The target is transcription initiation factor TFIID subunit 1-like.

Target sequence: MVTLSSVLESIINDMRDLPNTYPFHTPVNGKVVKDYYKIITRPMDLQTLRENVRKRMYPSREEFRESVELVYKNSATYNGAKHPLTLVSQAMLNLCDEKLKEVDVYLLLGLHILAKRLKGC

Starting binder sequence: MLEEVLERFSPEELEIAAELVEEMSPSTQAEMLRLAEKYKKGEKYSEEEEDAVFRIVLGFPKLLKETLKERAKQ

In silico complex, binder last:
């Protein structure tokens, strides 16, 4: 059965499979990157994102997208906007946006088709 | 705008999409219409409505492209 959660997990898999995403797969280790949690107040990573999906913490696409955006924004804040890791995280966010937008396009296409048939009635 | 959405599709793609919608049950078509109208009004979906949107339309892009590709071979 296709559900919001199953689609969101699929998007996470697609983002993880993009090149060079390894640094975003799990939470930043605060013992290794000692100032990270002094600077980043809302940490996010792909493992936590998947756990949150499985816990049904995202009742809508927008709430999920906000967490994906945190991955990008945190890297921009900690590493800098033009840092290679930030570019990787931007690619993940762009892929997420593409996947979420396609559904709306086809929903509106369906409306158009059905509206023409109702006019015939 | 609905007109901008239609410009993204060729006449053949629109024909195939119409066929896919016709194959849906009447109850699925009614739900699709309700959800699409709600989207146009900018109203938020419930979690159950988000599930329904994906259930109804997730397969369209793939089926549309595969059907178009198959017809091009003929």
């Amino acid at each position: 059965m296709v559900t919001l959660s199953s689609v969101l997990e699929s998007i996470i898999n697609d983002m993880r499979d993009l090149p060079n995403t390894y640094p975003f797969h799990t939470p930043v280790n605060g013992k290794v990157v000692k100032d990270y949690y002094k600077i980043i107040t809302r940490p996010m990573d792909l493992q936590t994102l998947r756990e949150n999906v499985r816990k049904r913490m995202y009742p809508s696409r927008e709430e999920f997208r906000e967490s994906v955006e945190l991955v990008y924004k945190n890297s921009a804040t900690y590493n800098g906007a033009k840092h290679p890791l930030t570019l990787v995280s931007q690619a993940m966010l762009n892929l997420c946006d593409e996947k979420l937008k396609e559904v709306d396009v086809y929903l509106l296409l369906g409306l158009h088709i059905l509206a023409k048939r109702l006019k015939g009635c | 705008m609905l007109e901008e959405v239609l410009e993204r599709f060729s006449p053949e793609e629109l024909e195939i999409a119409a066929e896919l919608v016709e194959e849906m049950s009447p109850s699925t078509q009614a739900e699709m219409l309700r959800l699409a109208e709600k989207y146009k009004k900018g109203e938020k979906y419930s979690e159950e409505e988000e599930d329904a949107v994906f259930r109804i339309v997730l397969g369209f892009p793939k089926l549309l492209k595969e059907t178009l590709k198959e017809r091009a071979k003929q």

All structures and outcomes here are computed predictions, not measurements, and real binding may differ.

In which direction does Val53Thr, in the binder's fourth helix, push binding?

Result: Upward, by prediction, so this variant becomes the baseline, the design that later replacements build on. Threonine rests against target Leu107 just as valine did. It adds a hydroxyl to a similar branched shape, but the unchanged contact does not explain the gain.

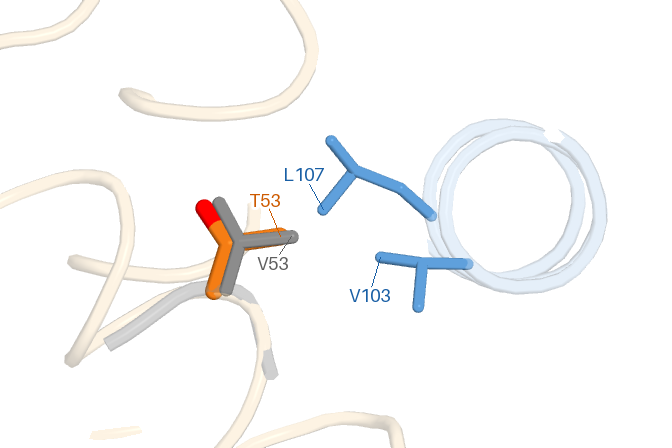
Val53Thr beside target Val103 and Leu107, with the old side chain gray, the new one orange and target residues blue. The close-ups each come from a single predicted structure, whose polar contacts are dashed; some don't hold up in repeat predictions, and the text doesn't count them.

How is the thermodynamic favourability of binding affected by Ala36Lys, in the third helix?

Result: It is predicted to fall sharply, and the baseline stands. The alanine nestles against target Leu107 and Leu111, whereas with lysine the binder can no longer be placed reliably. A long, charged side chain probably cannot fit this tight, nonpolar spot.

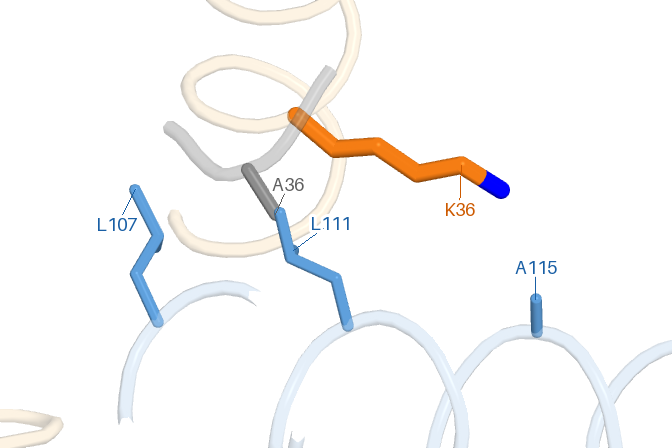
Ala36Lys with target Leu107, Leu111 and Ala115.

Could Val21Arg + Asp51Tyr, in the second and fourth helices, weaken the interaction with the target?

Result: Yes, it is expected to weaken it greatly, and neither replacement is kept. In the baseline, binder Val21 meets target Ile113 and Leu114, while binder Asp51 touches target Thr3 and hydrogen-bonds to the backbone of Leu4. The variant has no dependable bound arrangement. Charge on a greasy patch, loss of the hydrogen bond, or both could be responsible.

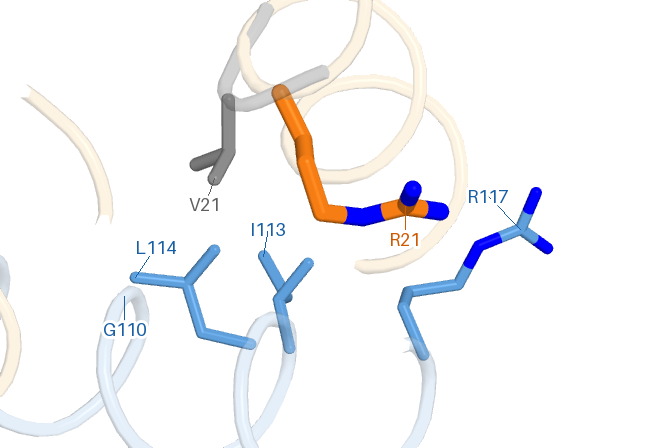
Val21Arg, overlaid on the baseline's pose, with target Gly110, Ile113, Leu114 and Arg117.

Does Ala17Arg + Leu33Lys, in the second and third helices, improve binding, or is it a liability?

Result: It is a large predicted liability and is set aside. Arg17 keeps alanine's contact with target Leu109 and adds a hydrogen bond to Tyr106. Lys33 leans on target Leu111, where leucine only grazed Leu111, Leu114 and Leu118. Binder Leu14 gains target Leu109, but binder Glu37 and Phe60 lose Leu111 and Tyr106, respectively. Charges beside these leucines may cost more than a hydrogen bond repays, though neither replacement is tested alone.

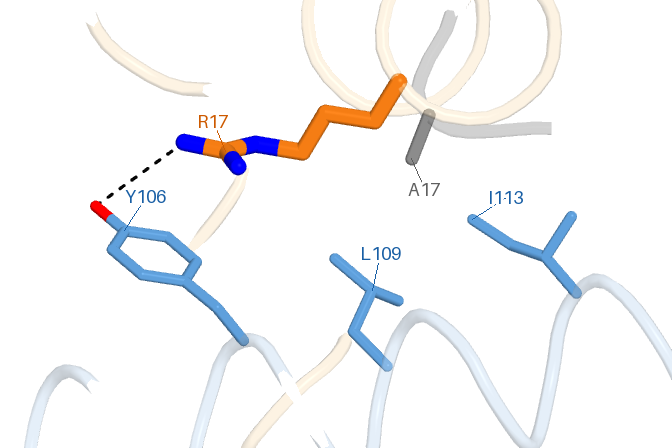
Ala17Arg with target Tyr106, Leu109 and Ile113.

Which way does Leu2Val + Pro61Lys, in the first and fourth helices, move binding?

Result: Strongly upward in the prediction, and both replacements enter the baseline. Val2 touches target His112 as leucine did. Lys61 retains proline's contacts with target Glu102 and Tyr106 and adds a salt bridge to Glu102. Elsewhere, binder Lys44 pairs with target Glu63 and binder Phe60 reaches Leu109, although binder Glu50 nears the like-charged Glu62 and binder Leu58 leaves target Val2. The new charge pairs and the removal of a helix-straining proline are plausible causes, but the credit cannot be divided.

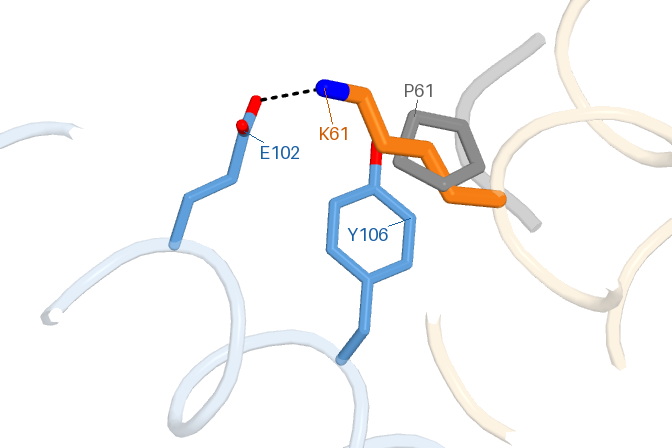
Pro61Lys with target Glu102 and Tyr106.

What happens to the favourability of binding with Val5Ala + Glu37Ile, in the first and third helices?

Result: It is computed to stay about the same, and the baseline is retained. Ala5 still meets target Val105 and Leu108 but no longer reaches Leu109. Ile37 only skims target Leu111, against which glutamate rested. A more hydrophobic side chain does not necessarily make a closer contact.

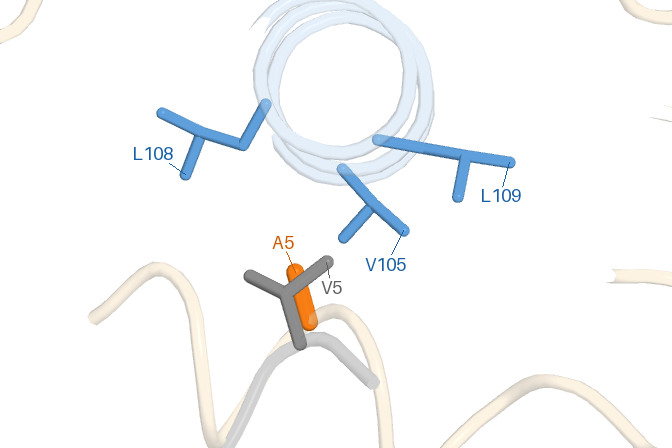
Val5Ala with target Val105, Leu108 and Leu109.

Could Gln29Tyr + Phe54Met, in the third and fourth helices, loosen the interaction?

Result: Unlikely; predicted binding stays similar, and the variant is not adopted. Tyr29 keeps glutamine's contact with target Leu114 but loses its hydrogen bond to Arg117. Met54 takes over phenylalanine's place among target Leu4, Val7, Arg61 and Val103 and also touches Thr3, suggesting that a flexible nonpolar chain can substitute for the ring. Nearby, binder Met32 and Leu35 gain target Leu107 as binder Tyr39 loses it, and binder Val21 and Met32 leave Leu114.

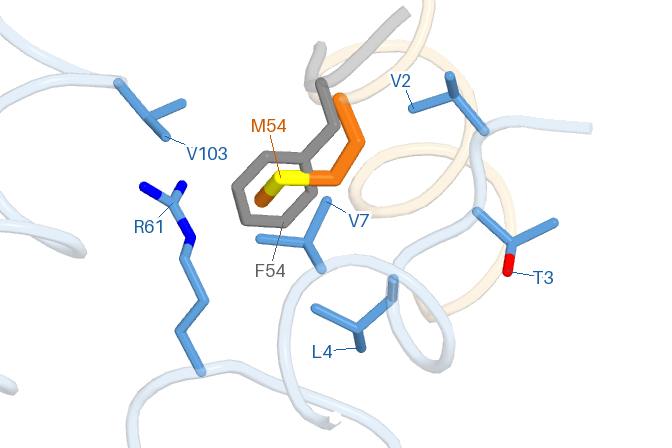
Phe54Met with target Thr3, Leu4, Val7, Arg61 and Val103.

Is Leu33Asp + Glu47Asp, in the third and fourth helices, an improvement or a liability?

Result: A serious liability for modelled binding, so it is dropped. Asp33 brings a charge to the edge of target Leu111 and Leu114. Asp47, shorter than glutamate, loses the salt bridge to target Arg56 and merely brushes Pro59. Binder Lys44 also loses its bridge to target Glu63, and binder Glu50 its packing and backbone hydrogen bond with Arg61. Either the disrupted polar network or the charge beside the leucines could explain the decline.

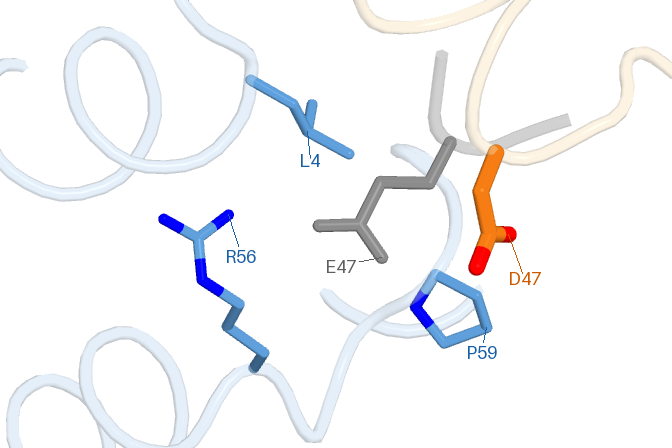
Glu47Asp with target Leu4, Arg56 and Pro59.

In which direction does Arg8Ala + Lys65Tyr, in the first and fourth helices, push binding?

Result: Nowhere much; it is predicted to stay put, as does the baseline. Ala8 gives up arginine's contact with target Val105 but also removes a positive charge near target Lys101. Tyr65 lies against and hydrogen-bonds to target Tyr106, which lysine scarcely reached, while binder Phe60 loses that ring. The gains and losses may cancel.

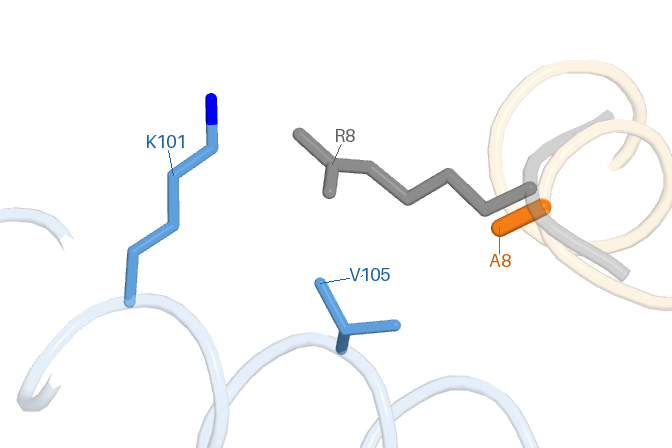
Arg8Ala with target Lys101 and Val105.

How does Val2Ala + Leu33Tyr, in the first and third helices, affect the favourability of binding?

Result: It is essentially unaffected in the prediction, and the pair is not kept. Ala2 loses valine's contact with target His112, while Tyr33 settles onto target Leu111 and Leu114, which leucine only grazed. Position 33 seems to tolerate an uncharged ring, whereas both variants carrying a charge there fare badly.

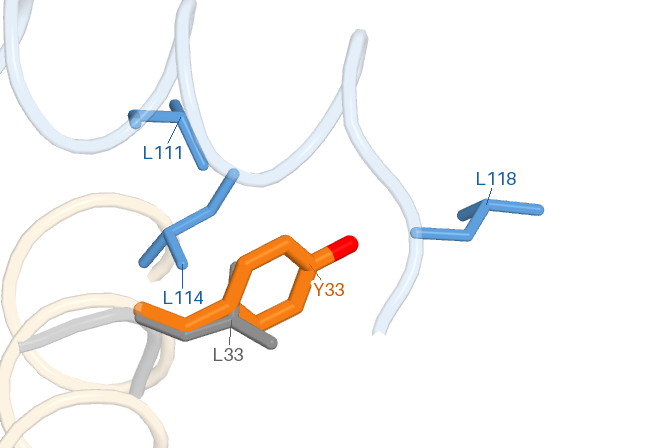
Leu33Tyr with target Leu111, Leu114 and Leu118.

Could Val57Gln, in the fourth helix, weaken the interaction?

Result: Yes, weaker binding is predicted, so valine stays. Glutamine touches the same target residues, Val103, Tyr106 and Leu107, while binder Lys40 loses target Leu108. The likely problem is chemistry: a polar amide sheds water to enter a largely nonpolar site and gains no hydrogen bond to the target in return.

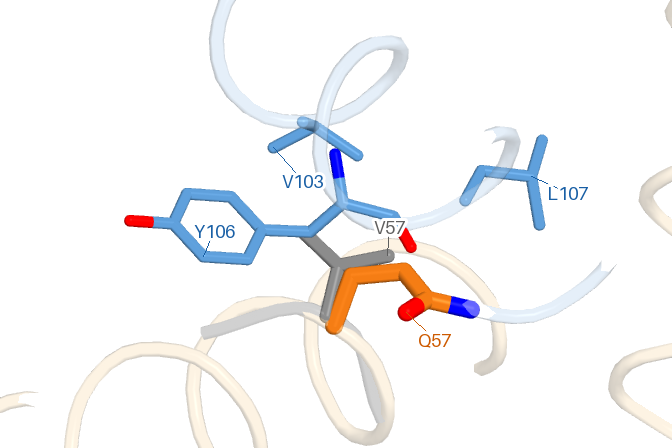
Val57Gln with target Val103, Tyr106 and Leu107.

Does Glu22Lys + Arg55Gln, in the second and fourth helices, help binding or hinder it?

Result: Neither; it is computed to be about neutral, and the baseline holds. Binder position 22 has only glancing contact with target Arg117, whichever charge it carries. Gln55 moves beyond arginine's faint contact to touch target Val2 and hydrogen-bond to its backbone. Such a bond near the chain's end may do little more than replace one to water.

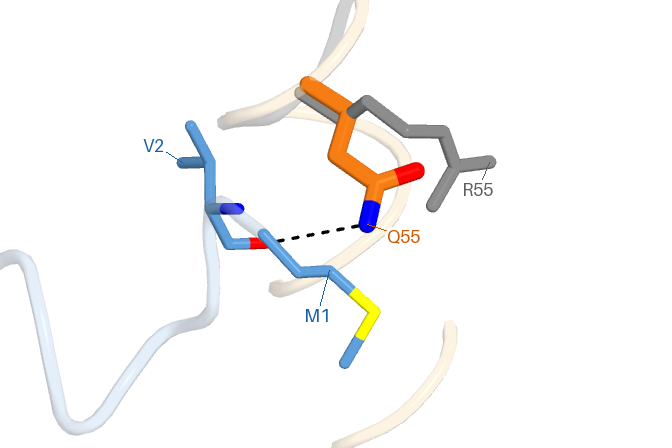
Arg55Gln with target Met1 and Val2.

Which way does Glu47Arg + Arg55Glu, both in the fourth helix, push binding?

Result: Neither way appreciably, by prediction, and the variant is left behind. Arg47 turns the salt bridge with target Arg56 into a meeting of like charges, yet it lies against Arg56 and Leu4 and hydrogen-bonds to the backbone of target Tyr58. Glu55 gains a hydrogen bond to the backbone of target Val2. The salt bridge therefore appears replaceable when other contacts compensate.

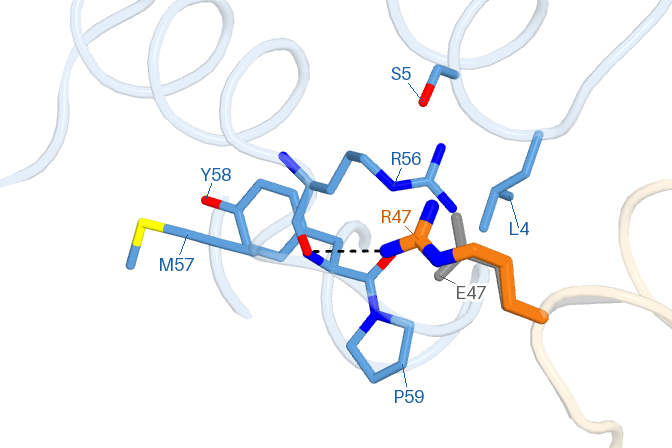
Glu47Arg with target Leu4, Arg56, Tyr58 and Pro59.

How is the thermodynamic favourability of binding affected by Met32Thr + Leu35Tyr, both in the third helix?

Result: It is expected to go down, so the baseline remains. Thr32 keeps methionine's contacts with target Gly110 and Leu114, and Tyr35 engages target Leu107 more fully than leucine did. However, binder Tyr39 loses Leu107, and binder Glu50 no longer rests against target Arg61. Threonine may cover the nonpolar surface less well, or the new ring may displace its neighbours.

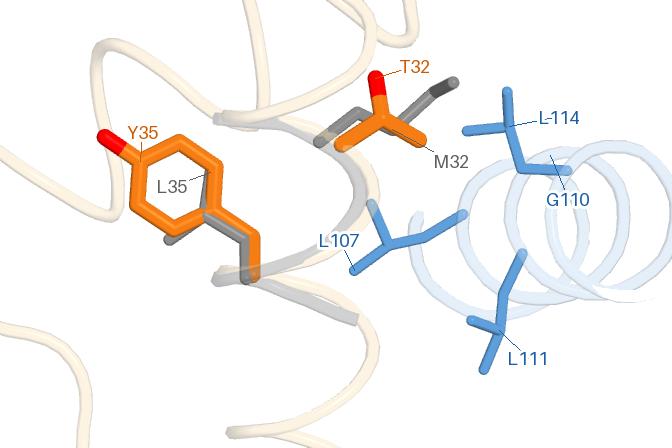
Met32Thr + Leu35Tyr with target Leu107, Gly110, Leu111 and Leu114.

Could Ala36Gly + Tyr39Lys, both in the third helix, weaken the interaction?

Result: Unlikely; it is predicted to strengthen it, and this variant becomes the baseline. Gly36 only skims target Leu107, Leu108 and Leu111. Lys39 exchanges tyrosine's hydrogen bond to target Asp104 for a salt bridge and keeps Leu107, although it loses Leu108 and approaches the positive Arg61. Binder Leu33 gains target Leu114, while binder Lys40 loses Leu108. The salt bridge may drive the gain, perhaps with glycine allowing a closer fit, but neither effect is isolated.

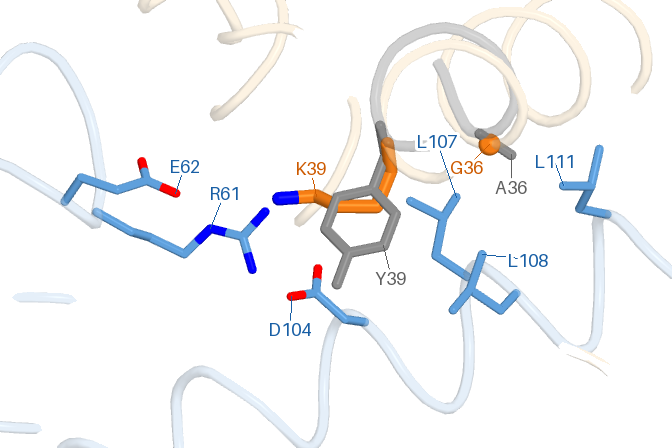
Ala36Gly + Tyr39Lys with target Arg61, Asp104, Leu107, Leu108 and Leu111.

Does Ala17Gln + Glu50Arg, in the second and fourth helices, improve binding, or is it a liability?

Result: It is a major liability in the prediction and is discarded. Gln17 meets target Leu109 as alanine did. Arg50 still touches target Leu4 and finds a hydrogen bond to the backbone of Pro59, but forfeits glutamate's salt bridge and backbone hydrogen bond with target Arg61. Binder Glu47 also loses its bridge to Arg56, though binder Arg8 gains one to target Glu98. Charge reversal is a plausible cause, but enlarging position 17 may contribute.

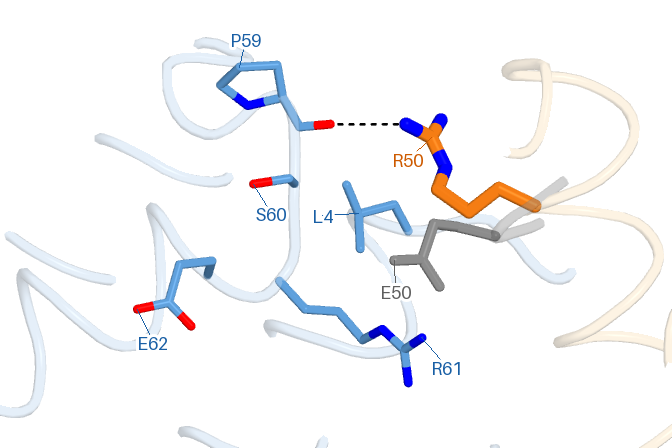
Glu50Arg with target Leu4, Pro59, Ser60, Arg61 and Glu62.

The best design overall carries Leu2Val + Ala36Gly + Tyr39Lys + Val53Thr + Pro61Lys. It is predicted to bind far better than the start, with a confidently modelled interface.

Final binder sequence: MVEEVLERFSPEELEIAAELVEEMSPSTQAEMLRLGEKKKKGEKYSEEEEDATFRIVLGFKKLLKETLKERAKQ

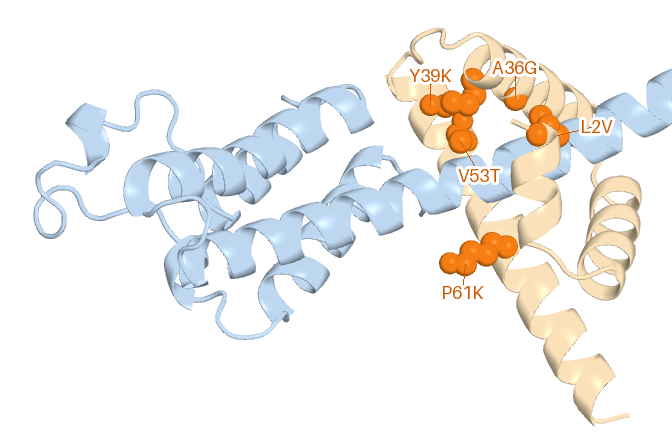
The final complex, with the target pale blue, the binder pale orange and side chains that differ from the start as orange spheres.

Against this target, the predictions favor nonpolar cover for the helix running from Val103 to Leu114, supplied by binder Val5, Phe9, Ala17, Val21, Met32, Leu33, Val57 and Phe60. Binder position 54 suits a large hydrophobic side chain, phenylalanine or apparently methionine, against target Leu4, Val7 and Val103. Position 36 suits a very small residue, and threonine is preferred to valine at 53.

Around this core, they favor complementary charges: binder Lys39 and Lys61 facing target Asp104 and Glu102, and binder Glu50 facing Arg61, with binder Asp51 bonding to the backbone of Leu4. Binder Glu47 pairs with target Arg56 but seems more negotiable, as do binder positions 2, 8, 22 and 55.

The clearest things to avoid are lysine at binder position 36 and glutamine at 57. Paired replacements also argue, less directly, against charge at 21 or 33, long polar side chains at 17, and a positive charge at 50.